# Shaping a nanobody against the HicA toxin

How does a binder grip a surface that mixes greasy side chains, positive charges and exposed backbone? Leucines call for nonpolar partners, while backbone groups stripped of water need replacement hydrogen bonds. This site on HicA, the toxin of a toxin-antitoxin system from Pseudomonadota, poses both demands across neighbouring helices and loops.

Target sequence: MKVRHKSTLHAVFRRPTHGGIVFAEIESLIVALGGEVREGAGSRVAFELNGSRRYLHRPHPGKDAKKYQVEEVREWFIELGVTP

Starting nanobody: QVQLQESGGGLVQAGGSLRLSCAASGGTSSIQMMAWFRQAPGKAREFAAGIALVLDRTDYEDSVKGRFTISRDNAKNTMYLQMNSLKPEDTAVYYCAALSQYNSNLIRNPDAYDYWGKGTQVTVSS

This is the structural model for those sequences.
């Protein structure tokens, strides 16, 4: 489990932005770091971590996070000190 | 409620080695980072070594790098500090600390840590 989360975090920070990260793996990483993932209307999810919140939409069709979502999560993680 | 208990301190000659243990109990699943801090007589508490548990990231204060190794045993909820090539200036009370938030910018900051042990004395004779 820890190896998977470490791999996901490294993938979020890779340059150029990785297009093959499964969105659910980002959700799992946030939960492993003590955060929460809450369902919103439709495909919307709220991510909470370290007292901060962000909203994203689960991808459809497919399972992979869009590159702009990976970039948004990366910038959010930098703000929170969640770095590899 | 997390409780931390250090062990393994003692008196050792310069050049010797000690291994400190920090046993964690209570709500240990919430712990995201752990660290060792030390306080010499008349000095402020200072960072020695830290570990981020989910990501296995370690950090060391410059004066101990290469001599100290932080590690953990997930099955026993125990963190270790292997201290080699000990010097008299390593003499201090060593404290185990735990933080329920992952933030790599806070690993060295004693004010960020939620839980503390009572400390174990390490004395290095010249």
């Amino acid at each position: 489990m820890k190896v998977r989360h470490k791999s996901t975090l490294h993938a979020v920070f890779r340059r150029p932005t990785h297009g093959g990260i499964v969105f659910a793996e980002i959700e799992s990483l946030i939960v492993a770091l003590g955060g929460e993932v809450r369902e919103g209307a439709g495909s919307r999810v709220a991510f909470e971590l370290n007292g901060s919140r962000r909203y994203l939409h689960r991808p459809h069709p497919g399972k992979d996070a869009k590159k702009y979502q990976v970039e948004e999560v990366r910038e959010w993680f930098i703000e929170l000190g969640v770095t590899p | 409620q997390v409780q931390l208990q250090e062990s393994g301190g003692g008196l050792v000659q310069a050049g010797g080695s000690l291994r400190l243990s920090c046993a964690a109990s209570g709500g240990t699943s919430s712990i995201q980072m752990m660290a060792w801090f030390r306080q010499a007589p008349g000095k402020a508490r200072e960072f020695a070594a830290g570990i981020a548990l989910v990501l296995d990231r370690t950090d060391y204060e410059d004066s101990v790098k290469g001599r100290f190794t932080i590690s953990r045993d997930n099955a026993k909820n125990t963190m270790y500090l292997q201290m080699n090539s000990l010097k008299p200036e390593d003499t201090a009370v060593y404290y185990c600390a735990a933080l329920s938030q992952y933030n790599s910018n806070l690993i060295r900051n004693p004010d960020a840590y939620d839980y503390w042990g009572k400390g174990t004395q390490v004395t290095v004779s010249s």

All structures and binding outcomes here are computed predictions, not measurements. Residues are numbered sequentially along each chain, without an antibody numbering scheme. Each variant is built on and compared with the template, the best design so far.

At the start, binder Q32 in the CDR1 loop meets target A32 and L33. In CDR2, V54 rests on target L33, L55 lies against target K6 and L9, and R57 reaches target P84. CDR3 residues Q101 to W104 engage target L33, N50 and the stretch from L80 to T83.

## 1. L53→A + Y102→R

Were the binder to take on L53→A + Y102→R, the predicted result would be a large loss of binding. In the template, L53 only grazes target K2, whereas Y102 lies against target L33 and V82 and hydrogen-bonds to the T83 backbone. The variant has no reliable bound structure. Placing a charge on that nonpolar patch is the likelier cause, though neither mutation is tested alone.

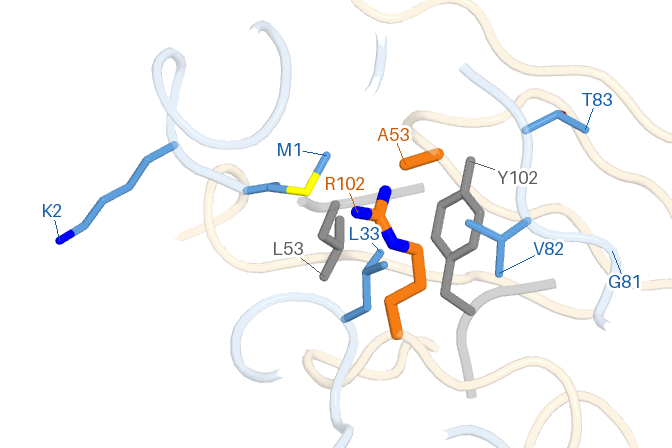
Y102→R and L53→A, with old side chains in gray, new ones in orange, and target residues including K2, L33 and V82 in blue. Only one of the repeated predictions is pictured each time, with dashes for its possible hydrogen bonds; the text counts only contacts that most of the models share.

## 2. L55→V

Under L55→V, the interface is predicted to become much stronger. Leucine at this CDR2 position touches target K6 and L9; valine keeps only L9, and binder Y102 gains packing against target T83. The shorter side chain may let the loops settle more closely. This variant becomes the template.

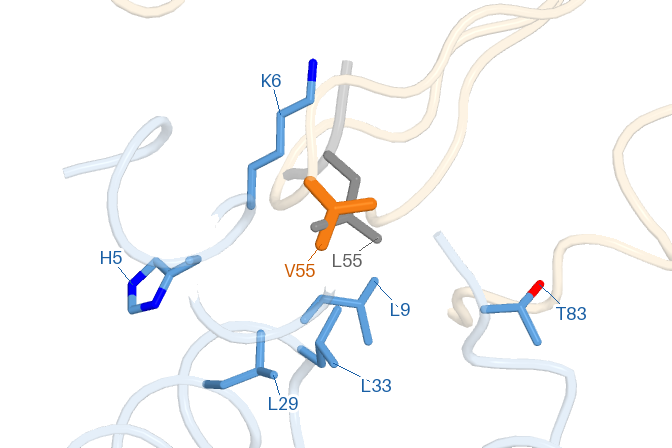
L55→V beside target H5, K6 and L9.

## 3. L53→Y + V54→L + N103→L

Introduce L53→Y + V54→L + N103→L and what you get is a steep decline in predicted binding. Template V54 nestles among target H5, A32 and L33, while N103 hydrogen-bonds to the target L80 backbone. The variant cannot be placed with confidence. Leucine's side chain cannot make that bond, and extra CDR2 bulk may crowd the helices, but these effects are not separated.

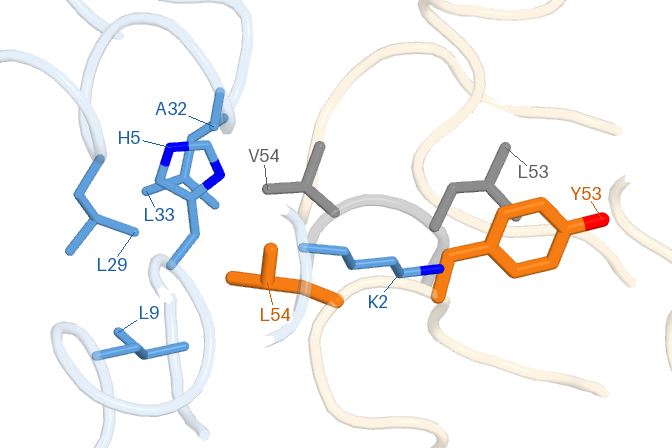
V54→L and L53→Y near target K2, H5, A32 and L33.

## 4. L53→D + S104→W

The L53→D + S104→W mutant looks like an improvement in the prediction. D53 turns a glancing contact into a salt bridge with target K2. In CDR3, W104 keeps the backbone-to-backbone bond with target G81 but gives up serine's side-chain bonds to G81 and T83. Elsewhere, binder D56 pairs with target K6, and binder R57 bonds to target T83 as Y102 stops packing there. Better charge pairing plausibly helps, although either mutation could be responsible. Both carry forward.

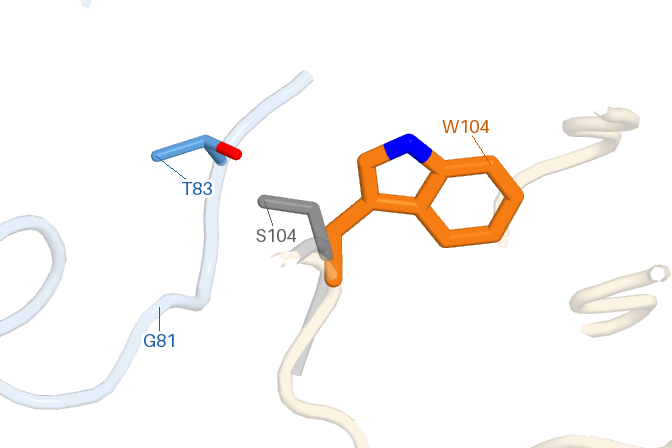
S104→W beside target G81 and T83.

## 5. Q32→N + D53→L + P110→E

The Q32→N + D53→L + P110→E variant is expected to bind less tightly than the template. L53 forfeits the salt bridge to target K2, and N32 bonds to the backbone of target L33 instead of A32. Binder V54 and V55 also lose packing on target A32 and L9, respectively. Position 110 in CDR3 makes no lasting contact either way, so suspicion falls on the other mutations.

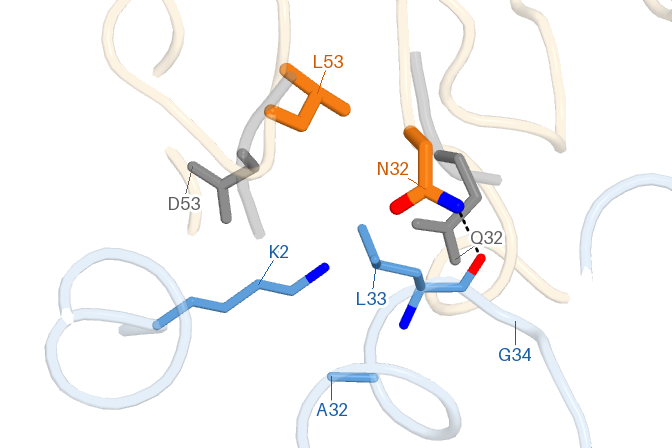
Q32→N and D53→L with target K2, A32 and L33.

## 6. Q32→N

Were the binder to take on Q32→N alone, the modelled result would be a loss of binding. Glutamine bonds to the target A32 backbone and leans on L33; asparagine, one methylene shorter, scarcely reaches either. The salt bridge from binder D53 to target K2 also disappears, and new contacts elsewhere apparently do not compensate. The amide seems to need its full reach.

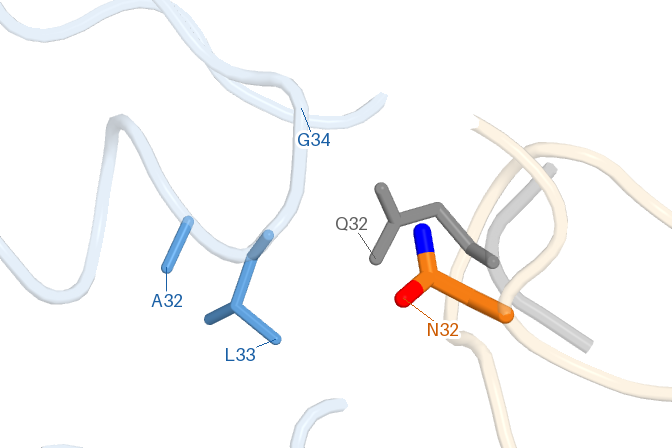
Q32→N beside target A32, L33 and G34.

## 7. S100→R

Under S100→R, the computed interface becomes neither clearly stronger nor weaker. Neither side chain at this CDR3 position holds a contact with the target, which probably explains why so large a change is tolerated. Binder V54 loses its packing on target L33 at no evident cost. The template keeps S100.

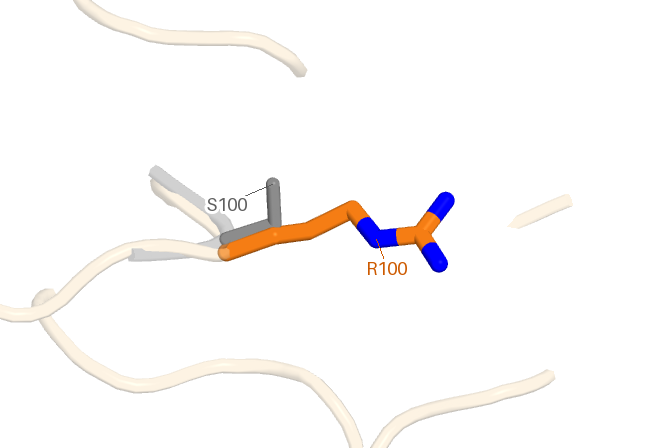
S100→R, with no target residue near enough to draw.

## 8. V54→L + V55→T + R57→S

Introduce V54→L + V55→T + R57→S and what you get is an improvement in predicted binding. The CDR2 contacts rearrange: position 54 trades target A32 and L33 for H5, while position 55 leaves target L9, packs against P84 and bonds through its own backbone to K6. S57 surrenders arginine's bonds to target T83 and P84, and binder D56 loses its salt bridge.

Meanwhile, binder W104 now lies against target T83 and bonds to its backbone, perhaps using room that arginine vacates. No single mutation can claim the gain, and all three enter the template.

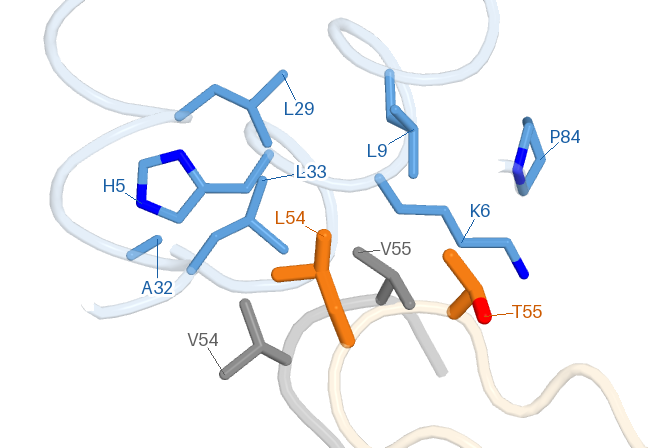
V54→L and V55→T among target H5, K6, L9, L33 and P84.

## 9. Y102→L + N105→F

Honestly, the Y102→L + N105→F mutant looks like a long step backward in the model. Template Y102 spreads across target L33, V82 and T83, whereas N105 merely brushes target E79 to G81. No trustworthy complex emerges. Leucine is nonpolar but lacks tyrosine's flat ring and hydroxyl, which suggests that greasiness alone is insufficient, though F105 may also interfere.

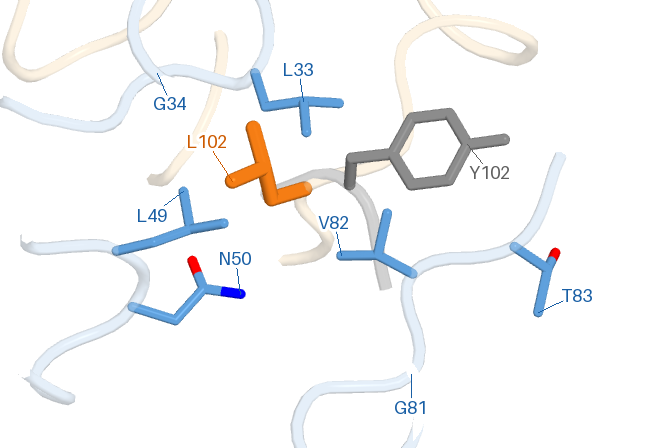
Y102→L near target L33, N50, V82 and T83.

## 10. Q32→Y + L54→V + Q101→I

The Q32→Y + L54→V + Q101→I variant is predicted to bind far less tightly than the template. Y32 still bonds to target backbone, at A32 and now G34. V54 exchanges target H5 for M1 and L9, and I101 in CDR3 nearly loses target N50. Binder T55 lets go of target K6, and binder W104 of target T83. The damage may lie in this wider shift across the loops.

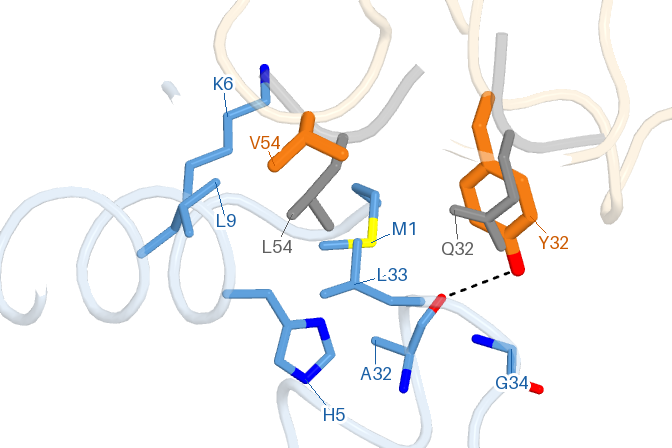
L54→V and Q32→Y with target M1, H5, L9, A32 and G34.

## 11. Y102→L + N103→D

Were the binder to take on Y102→L + N103→D, the expected result would be a severe loss of binding. The variant finds no dependable placement. Besides removing the tyrosine ring, it replaces the amide that bonds to the target L80 backbone. Aspartate cannot donate a hydrogen bond to a carbonyl, so both mutations are plausible causes.

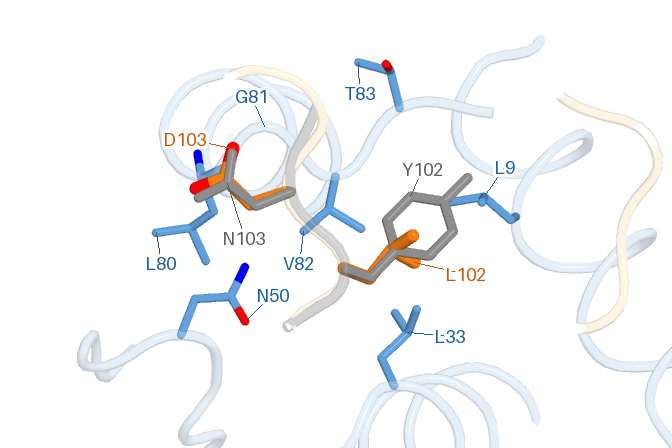
Y102→L and N103→D, overlaid on the template's pose, near target L33, L80 and V82.

## 12. Q32→N + S57→R + S100→L

Under Q32→N + S57→R + S100→L, the modelled interface becomes weaker. N32 again falls short of target A32 and L33, and L100 makes no stable contact. R57 regains bonds to target T83 and P84, but binder W104 loses its hold on T83, hinting that the two compete for the target's C-terminus. Q32→N is unfavorable alone and could suffice to explain the decline.

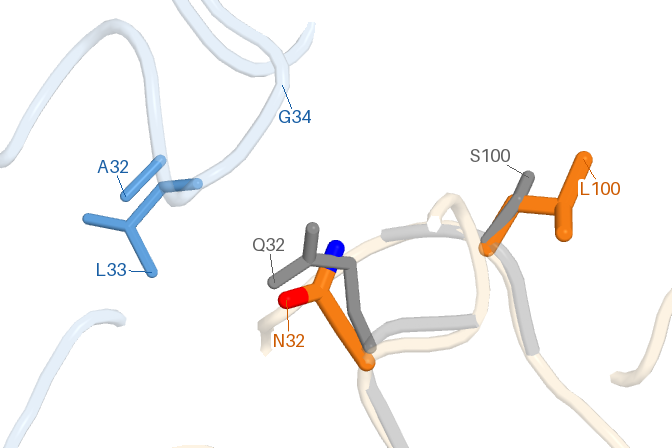
Q32→N and S100→L, with target A32, L33 and G34.

## 13. L54→I + S57→I + Y102→R

Introduce L54→I + S57→I + Y102→R and what you get is a sharp fall in computed binding. Template L54 rests on target H5, and S57 hardly meets target P84. With no credible complex, the new contacts cannot be read. As in variant 1, arginine replaces a ring that covers target L33 and V82, making it the leading suspect.

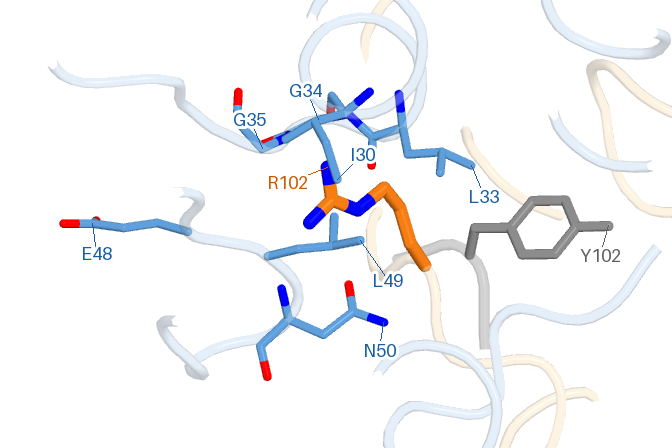
Y102→R, superimposed on the template's pose, near target L33, E48 and N50.

## 14. Q32→L + D53→Q + S57→Y

The Q32→L + D53→Q + S57→Y mutant looks like a major setback in the prediction. L32 still touches target L33 but loses the bond to the A32 backbone. D53, which only skims target K2 in this template, gives way to a neutral residue with no lasting contact. Y57 adds contacts with target H10 and P84, yet these apparently cannot offset the other changes.

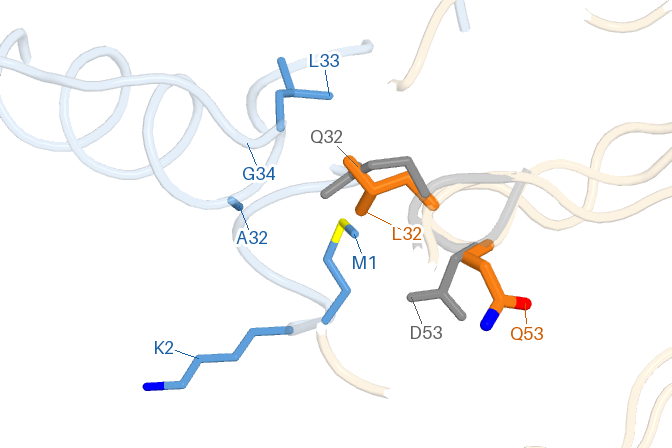
Q32→L and D53→Q near target K2, A32 and L33.

## 15. L54→S

The L54→S variant is expected to bind far less tightly than the template. Leucine packs against target H5; with serine, no convincing bound arrangement remains. This single mutation isolates position 54. Since valine also serves in earlier templates, the likely requirement is nonpolar bulk against the target helices, which a small polar side chain cannot supply.

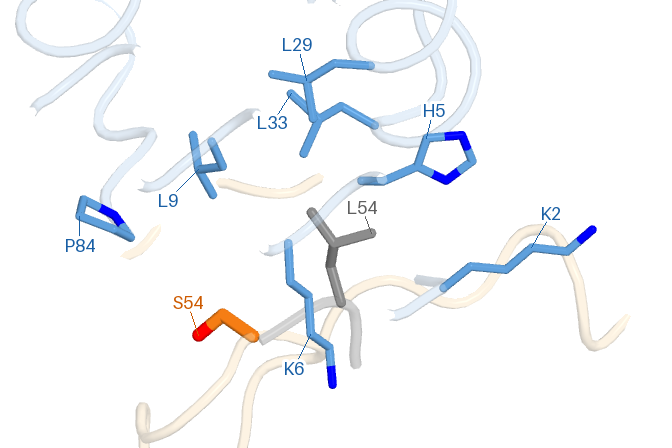
L54→S among target H5, L9, L29 and L33.

## 16. L54→G + Y102→F + N103→D

Were the binder to take on L54→G + Y102→F + N103→D, the predicted result would be a heavy loss of binding. The mutations remove the side chain facing target H5, the hydroxyl directed at the T83 backbone and the donor to the L80 backbone. The complex is too uncertain to interpret. Because shrinking L54 is already damaging, this says little about phenylalanine itself.

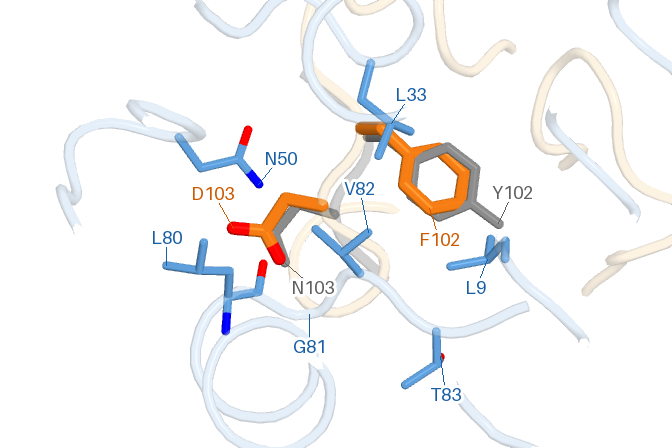
Y102→F and N103→D, laid onto the template's pose, with target L33, L80 and T83.

## 17. L54→Y + Y102→L + N105→E

Under L54→Y + Y102→L + N105→E, the interface is predicted to become much weaker. No reliable binding geometry appears. The ring over target L33 and V82 is gone again, Y54 may be too large beside target H5, and E105 could repel target E79. Their shares of the loss are unknown.

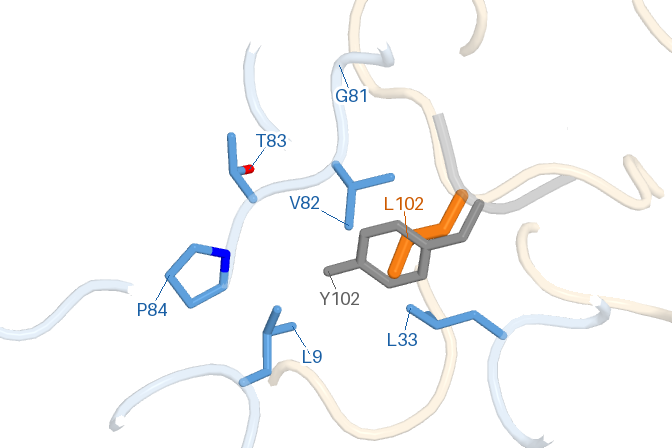
Y102→L beside target L33, V82 and T83.

## 18. T55→W + Y102→E + N103→Y

Introduce T55→W + Y102→E + N103→Y and what you get is a large decline in modelled binding. The variant has no well-defined position on the target. Judging from the template, glutamate brings charge to nonpolar target L33 and V82, while bulky rings replace compact residues beside target P84 and L80. Any of these could disrupt the fit.

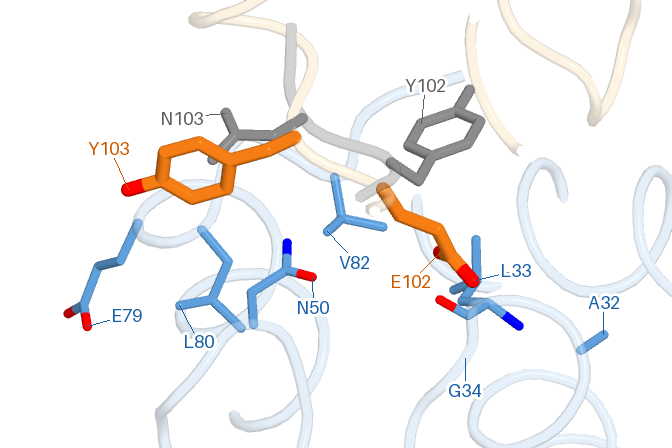
Y102→E and N103→Y, overlaid on the template's pose, near target L33, N50, L80 and V82.

## 19. D53→N + W104→Y

Honestly, the D53→N + W104→Y mutant looks like a step backward in the model. N53 gains a bond through its backbone to target K2, and binder L54 picks up target L33. Y104 preserves the backbone pairing with target G81 but loses tryptophan's packing and hydrogen bond at T83. That loss, or the missing negative charge near K2, may outweigh the gains.

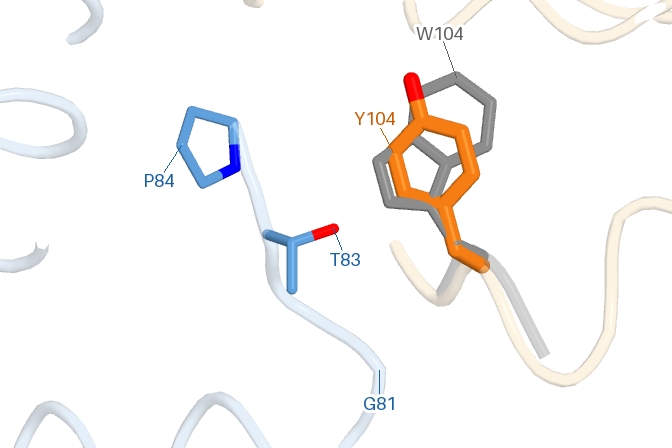
W104→Y beside target G81, T83 and P84.

## What this target wants from a binder

The best design is variant 8, which carries L53→D + V54→L + L55→T + R57→S + S104→W relative to the start. Its interface is modelled with confidence, and its predicted binding is far better than the starting nanobody's.

Final sequence: QVQLQESGGGLVQAGGSLRLSCAASGGTSSIQMMAWFRQAPGKAREFAAGIADLTDSTDYEDSVKGRFTISRDNAKNTMYLQMNSLKPEDTAVYYCAALSQYNWNLIRNPDAYDYWGKGTQVTVSS

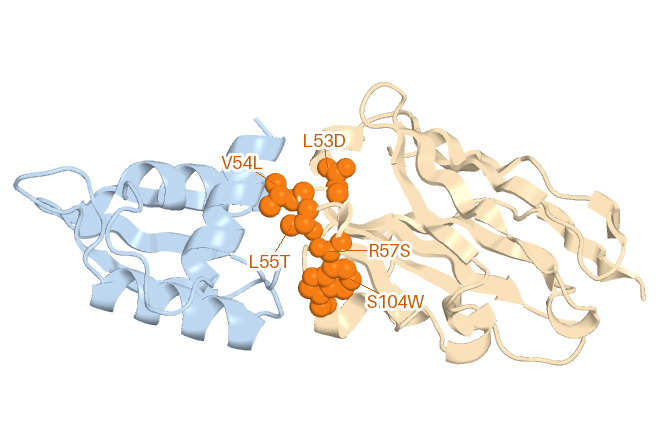
The whole final complex, with the target in pale blue, the binder in pale orange and side chains that differ from the start as orange spheres.

The predictions favor a CDR3 that combines aromatic packing with hydrogen bonds to target backbone. Binder Y102 covers target L33, V82 and T83; N103 bonds to target L80; and W104 pairs with target G81 while resting on T83. Every variant that replaces Y102 or N103 fares far worse, although each carries other mutations too.

Against the helices, the predictions favor glutamine at binder position 32, long enough to reach the target A32 backbone, and an aliphatic residue such as leucine at 54. Position 55 does well with compact valine or, alongside L54 and a small S57, threonine. Aspartate at 53 suits nearby target K2, but its benefit is never isolated and its salt bridge does not persist in the final design.

The changes to avoid are shortening Q32, making position 54 small and polar, and, on less direct evidence, putting a charged or aliphatic residue in place of Y102 or removing the amide of N103.